# Designing a minibinder for a DUF2591 domain-containing protein

The target is a DUF2591 domain-containing protein.

Target sequence: MRKFKDVIAEARMVAMLNPLGRNENAAYTERDGEPCCIFGHVLERLGIGIASWEVLNNFTLAELPWADFGFEEPNAYQILWTTKVQAAADNGDAWIIAIAMADATLI

Starting binder sequence: MNKKLKLNLEEEKEEVKKRVLEIAKKNGFKIEEIEDIRVNSFELEGKEVQFLFVEVVLKSGKSYLVGLPLYMFESIEEALEDLSELLEKLRRQ

Computed backbone of the complex, before any changes:
Amino acid sequence: MRKFKDVIAEARMVAMLNPLGRNENAAYTERDGEPCCIFGHVLERLGIGIASWEVLNNFTLAELPWADFGFEEPNAYQILWTTKVQAAADNGDAWIIAIAMADATLI
Amino acid sequence: MNKKLKLNLEEEKEEVKKRVLEIAKKNGFKIEEIEDIRVNSFELEGKEVQFLFVEVVLKSGKSYLVGLPLYMFESIEEALEDLSELLEKLRRQ
């Protein structure tokens, strides 16, 4: 199974490539399958959820079936980190700032 | 904290710009197409969290912006390796 740290690394890549990006909605994807938040882009880049976009929008990051996606389940630190990133981004922070706020709070 | 990369951009700006230009050329940017290389740093208040923003501005008006969270790197060489990959990805779109 793939390590959950790869999900976190992908979130950092999304933020570095679009540092002033901002969440458009509190959802991973729109109906047309276009990602609309930082973790929606992460899921797309990992090849997850293409066939199940509406179902994914009903789950928090901690609730996603990571084992079904071929990933190890996140540990408590990883859950907290990803939750803080998503909360900051949903509150309007630029993606590079959201990543840094989670890192600064949790280190 | 003593292993994290920090830059004094006021003292290192021209060297950083020079290295960014070299990286841009390696990733398919032509000198005659480049209008400007802009580098800026930002620090979160009260935290040891520094970012380097790198922008390659073309004479066409198109620009490529990437962000490097310096606190994630141990050396400028490590950060520049990521910059090369980031610019390549942006150029291909």
């Amino acid at each position: 199974m793939r390590k959950f740290k790869d999900v976190i690394a992908e979130a950092r890549m999304v933020a570095m490539l679009n540092p002033l990006g901002r969440n458009e909605n509190a959802a991973y994807t729109e109906r047309d399958g276009e990602p609309c938040c930082i973790f929606g882009h992460v899921l797309e880049r990992l090849g997850i959820g293409i066939a199940s976009w509406e179902v994914l929008n009903n789950f928090t990051l901690a609730e996603l079936p990571w084992a079904d996606f071929g990933f190890e389940e996140p540990n408590a630190y990883q859950i907290l980190w990803t939750t803080k990133v998503q909360a900051a981004a949903d509150n309007g922070d630029a993606w590079i700032i959201a990543i840094a706020m989670a890192d600064a709070t949790l280190i | 904290m003593n292993k994290k990369l920090k830059l004094n951009l006021e003292e290192e700006k021209e060297e950083v710009k020079k290295r960014v230009l070299e990286i841009a050329k390696k990733n398919g940017f032509k000198i005659e197409e480049i209008e400007d290389i802009r580098v800026n740093s930002f620090e979160l208040e009260g935290k040891e969290v520094q970012f380097l923003f790198v922008e390659v501005v073309l004479k066409s008006g198109k620009s490529y912006l990437v962000g490097l969270p310096l606190y994630m790197f141990e050396s400028i060489e490590e950060a520049l390796e990521d910059l090369s990959e980031l610019l390549e990805k942006l150029r291909r779109q």

All structures and binding effects described here are computed predictions, not measurements.

## Strand 3 and the loop after it

Would a mutant with valine in place of both Leu65 and Gly67 be a stronger or a weaker binder? Far weaker, it is predicted, so the starting design remains the parent. On the binder's strand 3, Leu65 rests against the target's Pro19 and Leu20, while Gly67 forms a backbone-to-backbone hydrogen bond with target Met16. The mutant has no reliable modelled pose. Valine may crowd that close backbone approach, but the mutations cannot be judged separately.

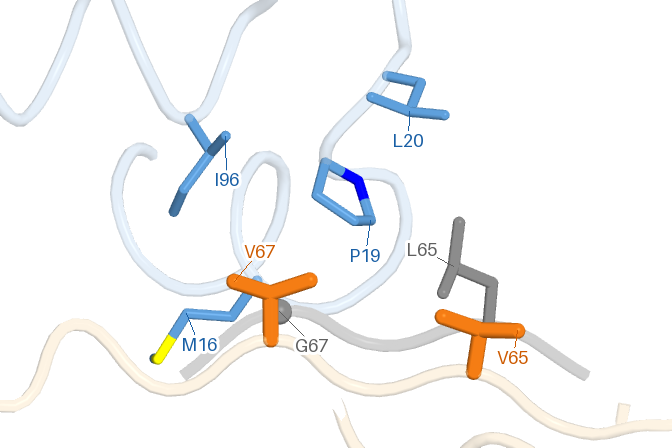
Valine in place of Leu65 and Gly67 near target Met16, Pro19 and Leu20, with old side chains gray, new ones orange and target residues blue. Here and below, any dashes link polar atoms that lie close in one sampled model; the text counts only contacts that most of the models share.

Would phenylalanine in place of Pro69 be worth keeping? Yes, predicted binding improves, and this mutant becomes the parent. Proline on strand 3 touches target Met16 and Ile96; phenylalanine also reaches Arg12 and Ile99, probably filling the space between the target's helices more fully. Binder Leu44, Val49 and Phe53 gain contacts with target Met101, Ala104 and Leu20, respectively.

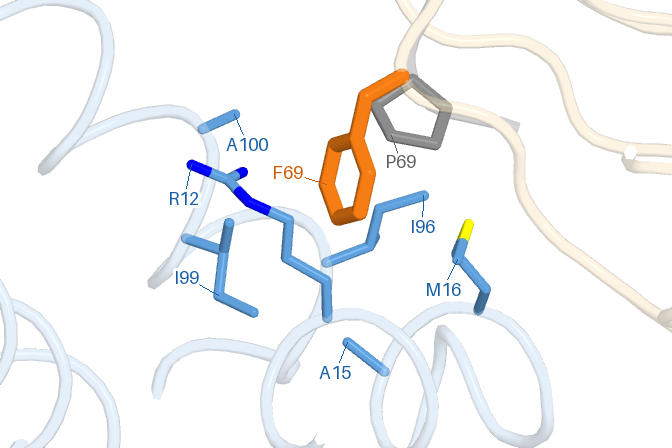
Phenylalanine in place of Pro69, with target Arg12, Met16, Ile96 and Ile99.

Does a mutant with tyrosine in place of Phe69 and methionine in place of Tyr71 bind better or worse than the parent? Worse; predicted binding drops, and the parent stays. Tyr69 hydrogen-bonds to target Arg12 and Asp103 but leaves Met16. In the following loop, Met71 touches target Asp103 and Ala104 without tyrosine's hydrogen bond to Asp103. Binder Leu44, Lys47 and Val49 also lose contacts, and the new polar bonds apparently fail to compensate.

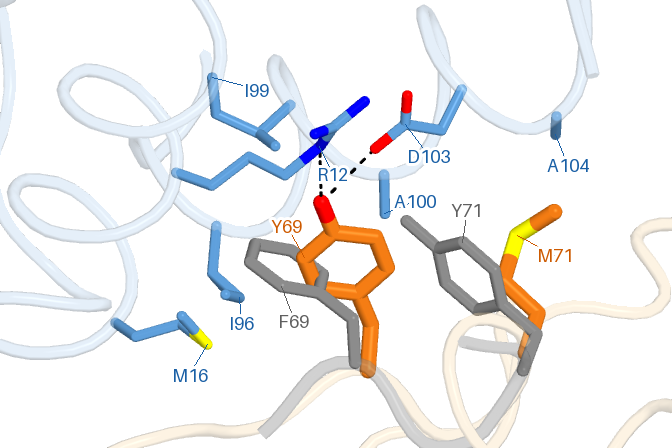
Tyrosine in place of Phe69 and methionine in place of Tyr71, with target Arg12, Met16 and Asp103.

Would phenylalanine in place of Leu65, with valine in place of Phe69, make a stronger or a weaker candidate? Much weaker, by prediction, and neither is kept. No dependable complex emerges. A ring may be too bulky beside target Pro19 and Leu20, or valine too short to replace Phe69 between the helices.

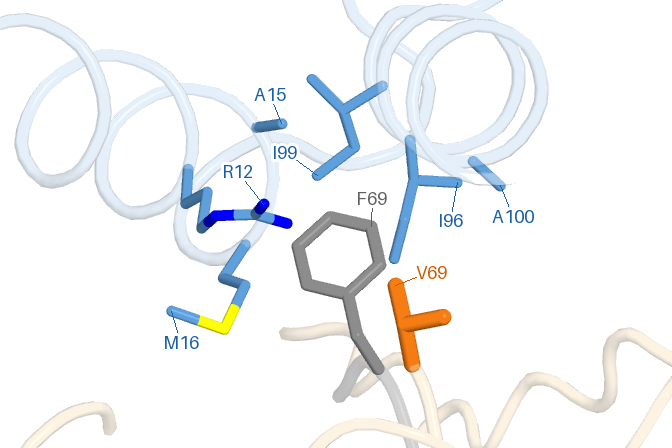
Valine in place of Phe69, with target Arg12, Met16, Ile96 and Ile99.

## The loops and neighbouring strands

Is lysine in place of Glu45 worth adopting? Not especially; predicted binding barely changes, and the parent stays. Neither side chain holds a steady target contact from this loop, which may explain why reversing the charge matters so little. Elsewhere, binder Tyr71 picks up target Ile107.

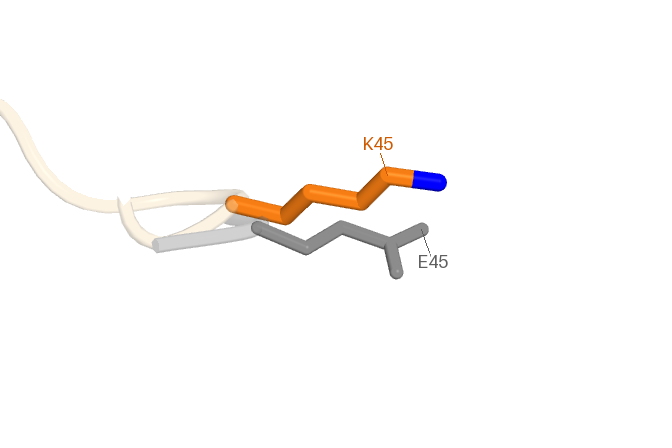
Lysine in place of Glu45, with no target residue near enough to draw.

With arginine in place of Tyr71, is binding better or worse? Far worse in the prediction, so tyrosine stays. Tyr71 lies against target Asp103 and hydrogen-bonds to it, whereas arginine only grazes it. An opposite charge on a flexible chain seems a poor substitute for a ring that holds its hydroxyl in position.

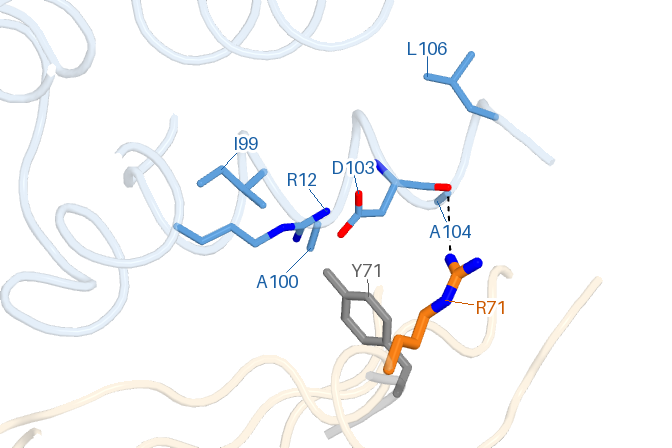
Arginine in place of Tyr71, with target Arg12, Ala100 and Asp103.

Would methionine in place of Leu44 and phenylalanine in place of Gly67 strengthen or weaken binding? They are predicted to weaken it greatly, and both are dropped. In the parent, Leu44 on strand 1 meets target Ala100 and Met101, and Gly67 bonds to the backbone of target Met16. The mutant cannot be placed with confidence. Crowding at position 67 is again plausible, though not isolated.

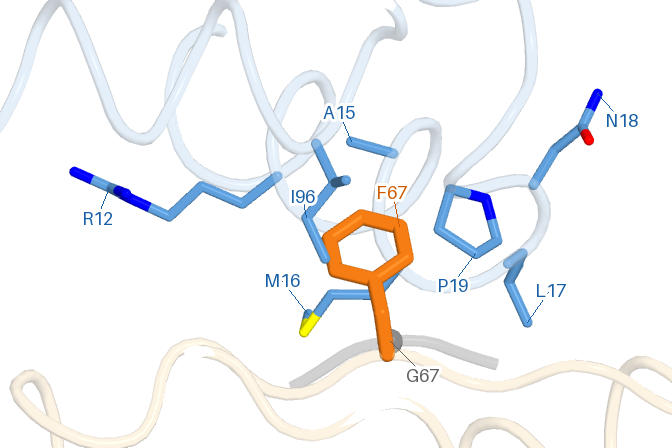
Phenylalanine in place of Gly67, overlaid on the parent's pose near target Ala15, Met16 and Pro19.

## Helix 2 and the face of the sheet

If methionine in place of Asp82 were adopted, would it be worth keeping? Yes, computed binding improves, making this the new parent. Aspartate on helix 2 has no lasting target contact, while methionine settles against target Met16. The longer, nonpolar side chain probably extends the hydrophobic interface.

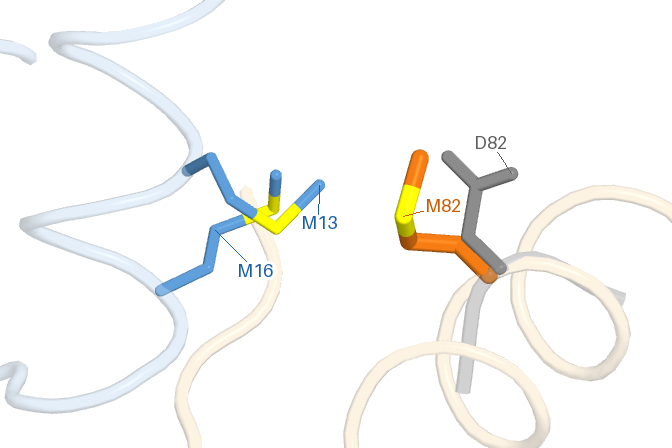
Methionine in place of Asp82, with target Met13 and Met16.

Does arginine in place of Phe69 give better or worse binding? Much worse; predicted binding falls steeply, and the parent stands. The mutant yields no trustworthy pose. Arginine would bring a charge among target Met16, Ile96 and Ile99, close to the likewise positive Arg12, which is probably costly.

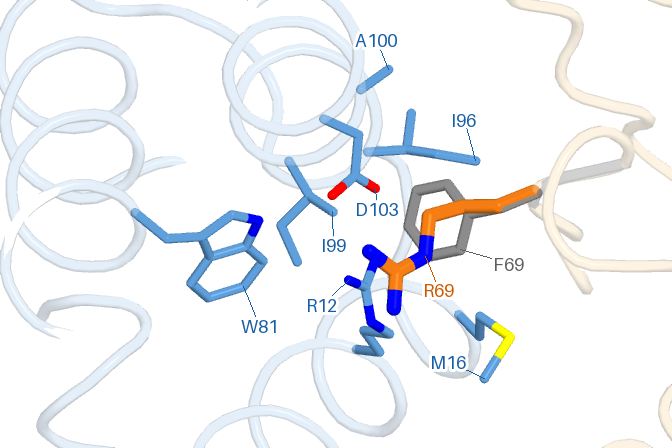
Arginine in place of Phe69, overlaid on the parent's pose near target Arg12, Met16 and Ile99.

Would a mutant with lysine in place of Glu45 and glutamine in place of Phe51 be stronger or weaker? Stronger, the prediction says, and both mutations enter the parent. Unlike glutamate, Lys45 touches target Ala104 and hydrogen-bonds to its backbone. Gln51 on strand 2 keeps phenylalanine's contacts with target Ile96 and Ala100. Lysine alone made little difference in an earlier parent and glutamine is not tested alone, so the credit goes to the pair.

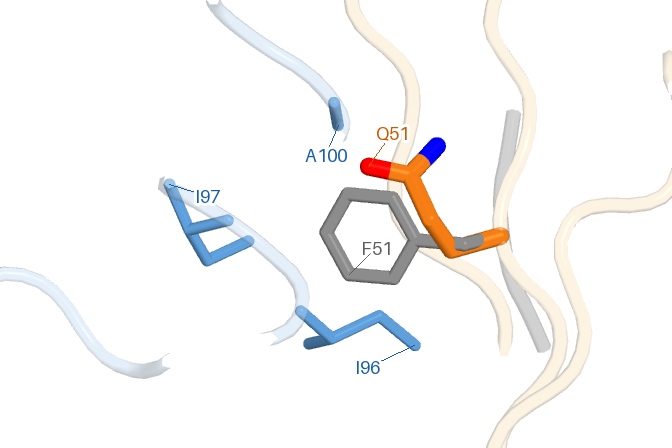
Glutamine in place of Phe51, with target Ile96, Ile97 and Ala100.

Is phenylalanine in place of Leu86 worth keeping? No, predicted binding declines. Either residue on helix 2 contacts target Met13, Met16 and Leu17, but in the mutant, binder Lys89 loses its hold on Met13 and Leu17. The larger ring may push its neighbour aside.

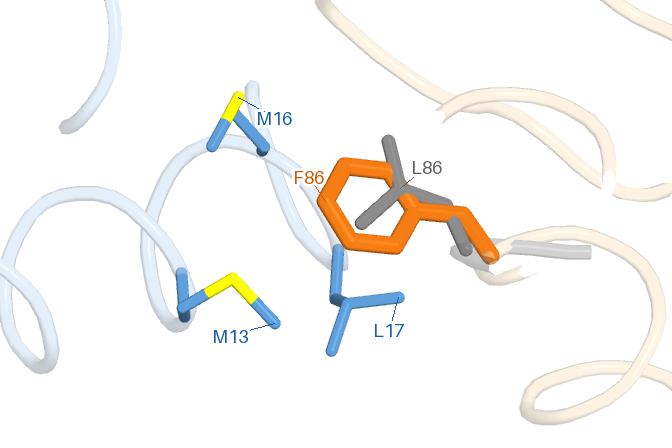
Phenylalanine in place of Leu86, with target Met13, Met16 and Leu17.

## The Tyr71 loop, helix 2 and strand 2

Does a mutant with glutamate in place of Tyr71 bind better or worse than the parent? Far worse, as computed, and it is set aside. Tyrosine hydrogen-bonds to target Asp103 and leans on Ile107, while the mutant finds no convincing pose. Losing the ring and bringing a negative charge toward Asp103 could both contribute.

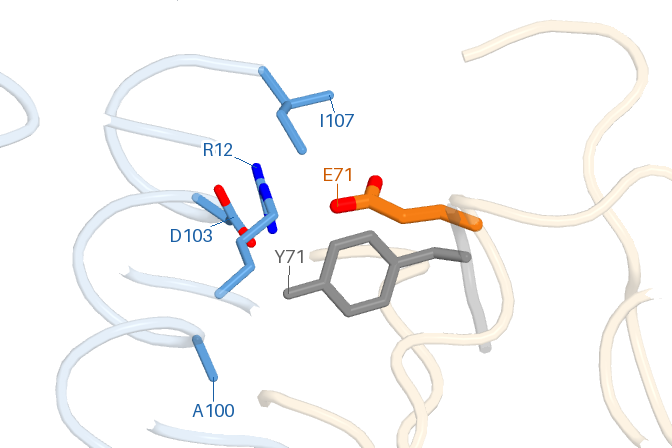
Glutamate in place of Tyr71, with target Asp103 and Ile107.

Would phenylalanine in place of Leu90 make a stronger or a weaker binder? Weaker, by prediction, so leucine stays. Near the end of helix 2, Leu90 sits against target Leu17, which phenylalanine hardly brushes. The rigid ring may be unable to turn toward that partner.

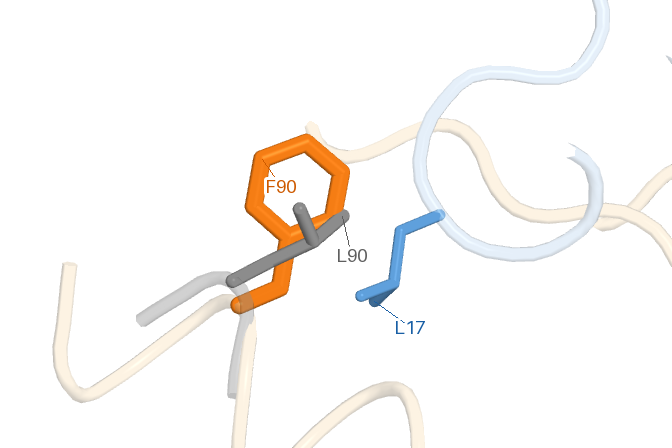
Phenylalanine in place of Leu90, with target Leu17.

Would tryptophan in place of Phe53 be worth adopting? Not especially; modelled binding is about the same, and the parent is retained. On strand 2, the larger ring keeps target Ile96 and trades Pro19 for Leu20 and Ile97. Binder Lys45 and Gln51 gain hydrogen bonds to the target's backbone, and Val49 reaches target Asp103, but Gln51 leaves target Ala100. The added contacts bring no evident advantage.

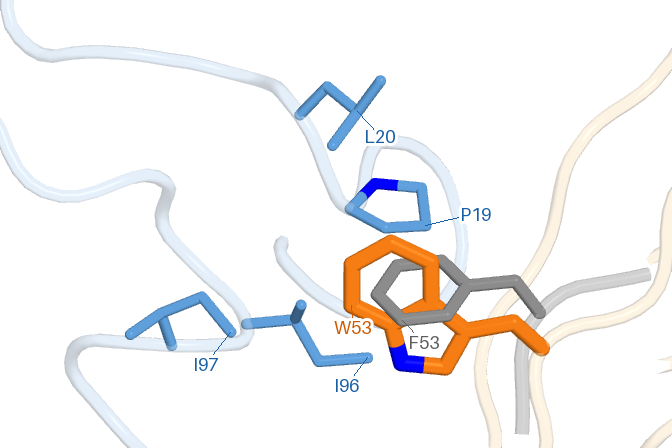
Tryptophan in place of Phe53, with target Pro19, Leu20, Ile96 and Ile97.

Is binding better or worse with valine in place of Leu86? Neither; it is predicted to be about equal, and leucine stays. Valine still reaches target Met13, Met16 and Leu17. This position seems to accept a smaller aliphatic side chain more readily than an aromatic one.

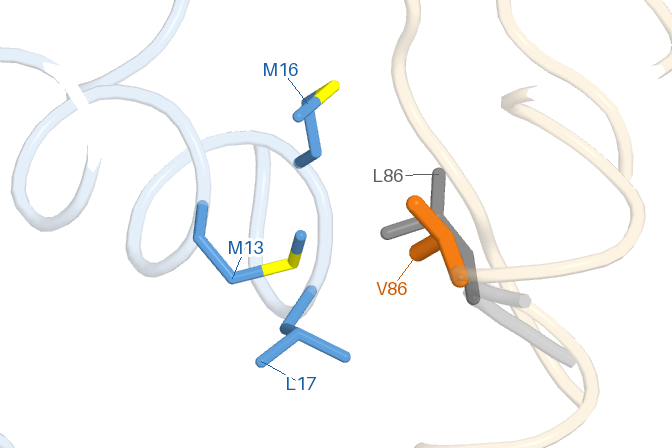
Valine in place of Leu86, with target Met13, Met16 and Leu17.

## Positions facing the target's helices

Would glutamate in place of Tyr71, with valine in place of Leu90, give a stronger or a weaker candidate? Far weaker, it is predicted, and the parent is unchanged. Without a credible pose, the fate of the contacts with target Asp103, Ile107 and Leu17 is unclear. Glu71 alone already causes a large predicted loss, so this says little about Val90.

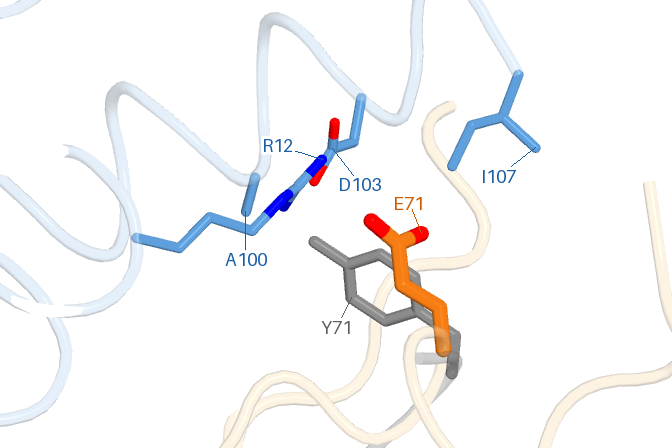
Glutamate in place of Tyr71, overlaid on the parent's pose near target Asp103 and Ile107.

In the current parent, is arginine in place of Phe69 worth keeping? No, predicted binding again declines sharply, with no well-defined complex. Lys45 and Gln51 apparently cannot make up for exchanging the ring for a charge beside target Arg12, Met16, Ile96 and Ile99.

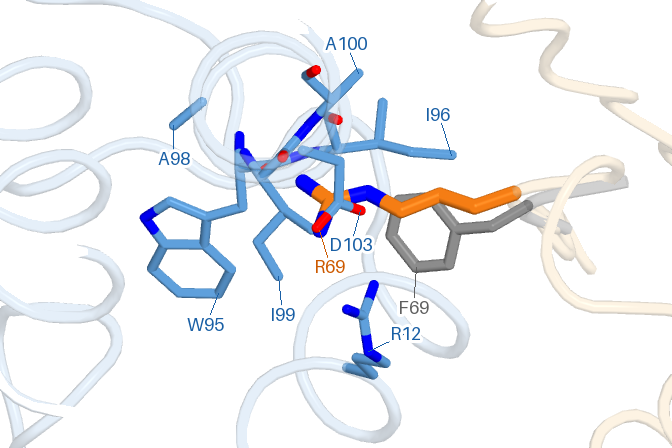
Arginine in place of Phe69, overlaid on the parent's pose near target Arg12, Ile96 and Ile99.

Does proline in place of Phe69, the residue the design started with, give better or worse binding? Far worse in the prediction, so phenylalanine stays. Proline touches only target Met16, giving up Arg12, Ile96 and Ile99. This supports the idea that the ring bridges the target's helices.

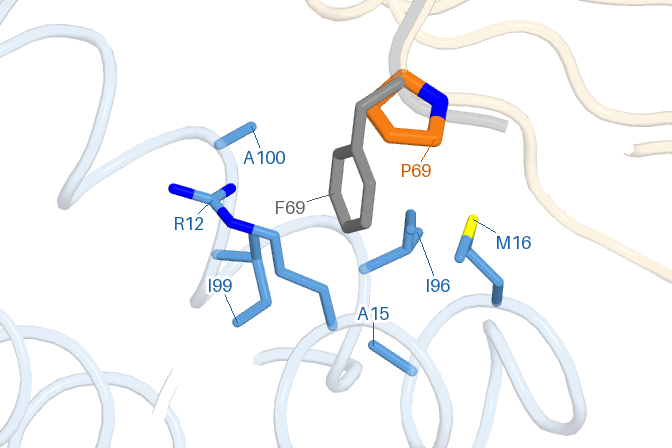
Proline in place of Phe69, with target Arg12, Met16, Ile96 and Ile99.

## The whole interface

The best design carries lysine in place of Glu45, glutamine in place of Phe51, phenylalanine in place of Pro69 and methionine in place of Asp82. It is predicted to bind far better than the starting design, with a confidently modelled interface.

Final binder sequence: MNKKLKLNLEEEKEEVKKRVLEIAKKNGFKIEEIEDIRVNSFELKGKEVQQLFVEVVLKSGKSYLVGLFLYMFESIEEALEMLSELLEKLRRQ

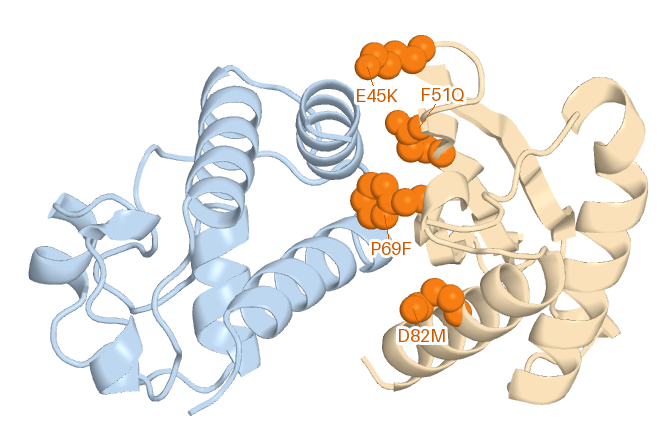
The final complex, with the target pale blue, the binder pale orange and side chains that differ from the start as orange spheres.

The predictions favor a largely nonpolar face covering the target's helices around Met16 and Ile96. On the binder, the clearest preferences are Phe69, whose ring spans those helices, and Tyr71, which combines packing with a hydrogen bond to target Asp103. Gly67 and Leu65 seem worth preserving against the target's Met16 backbone and its Pro19 and Leu20 loop, although neither is mutated alone.

Along binder helix 2, the predictions favor nonaromatic hydrophobic side chains facing target Met13, Met16 and Leu17: methionine at 82, leucine or valine at 86, and leucine at 90. Binder position 53 accepts phenylalanine or tryptophan, and Lys45 and Gln51 are favored together.

The choices to avoid, on these predictions, are arginine or proline at 69, a charge of either sign at 71, phenylalanine at 86 or 90 and, less certainly, added bulk at 67.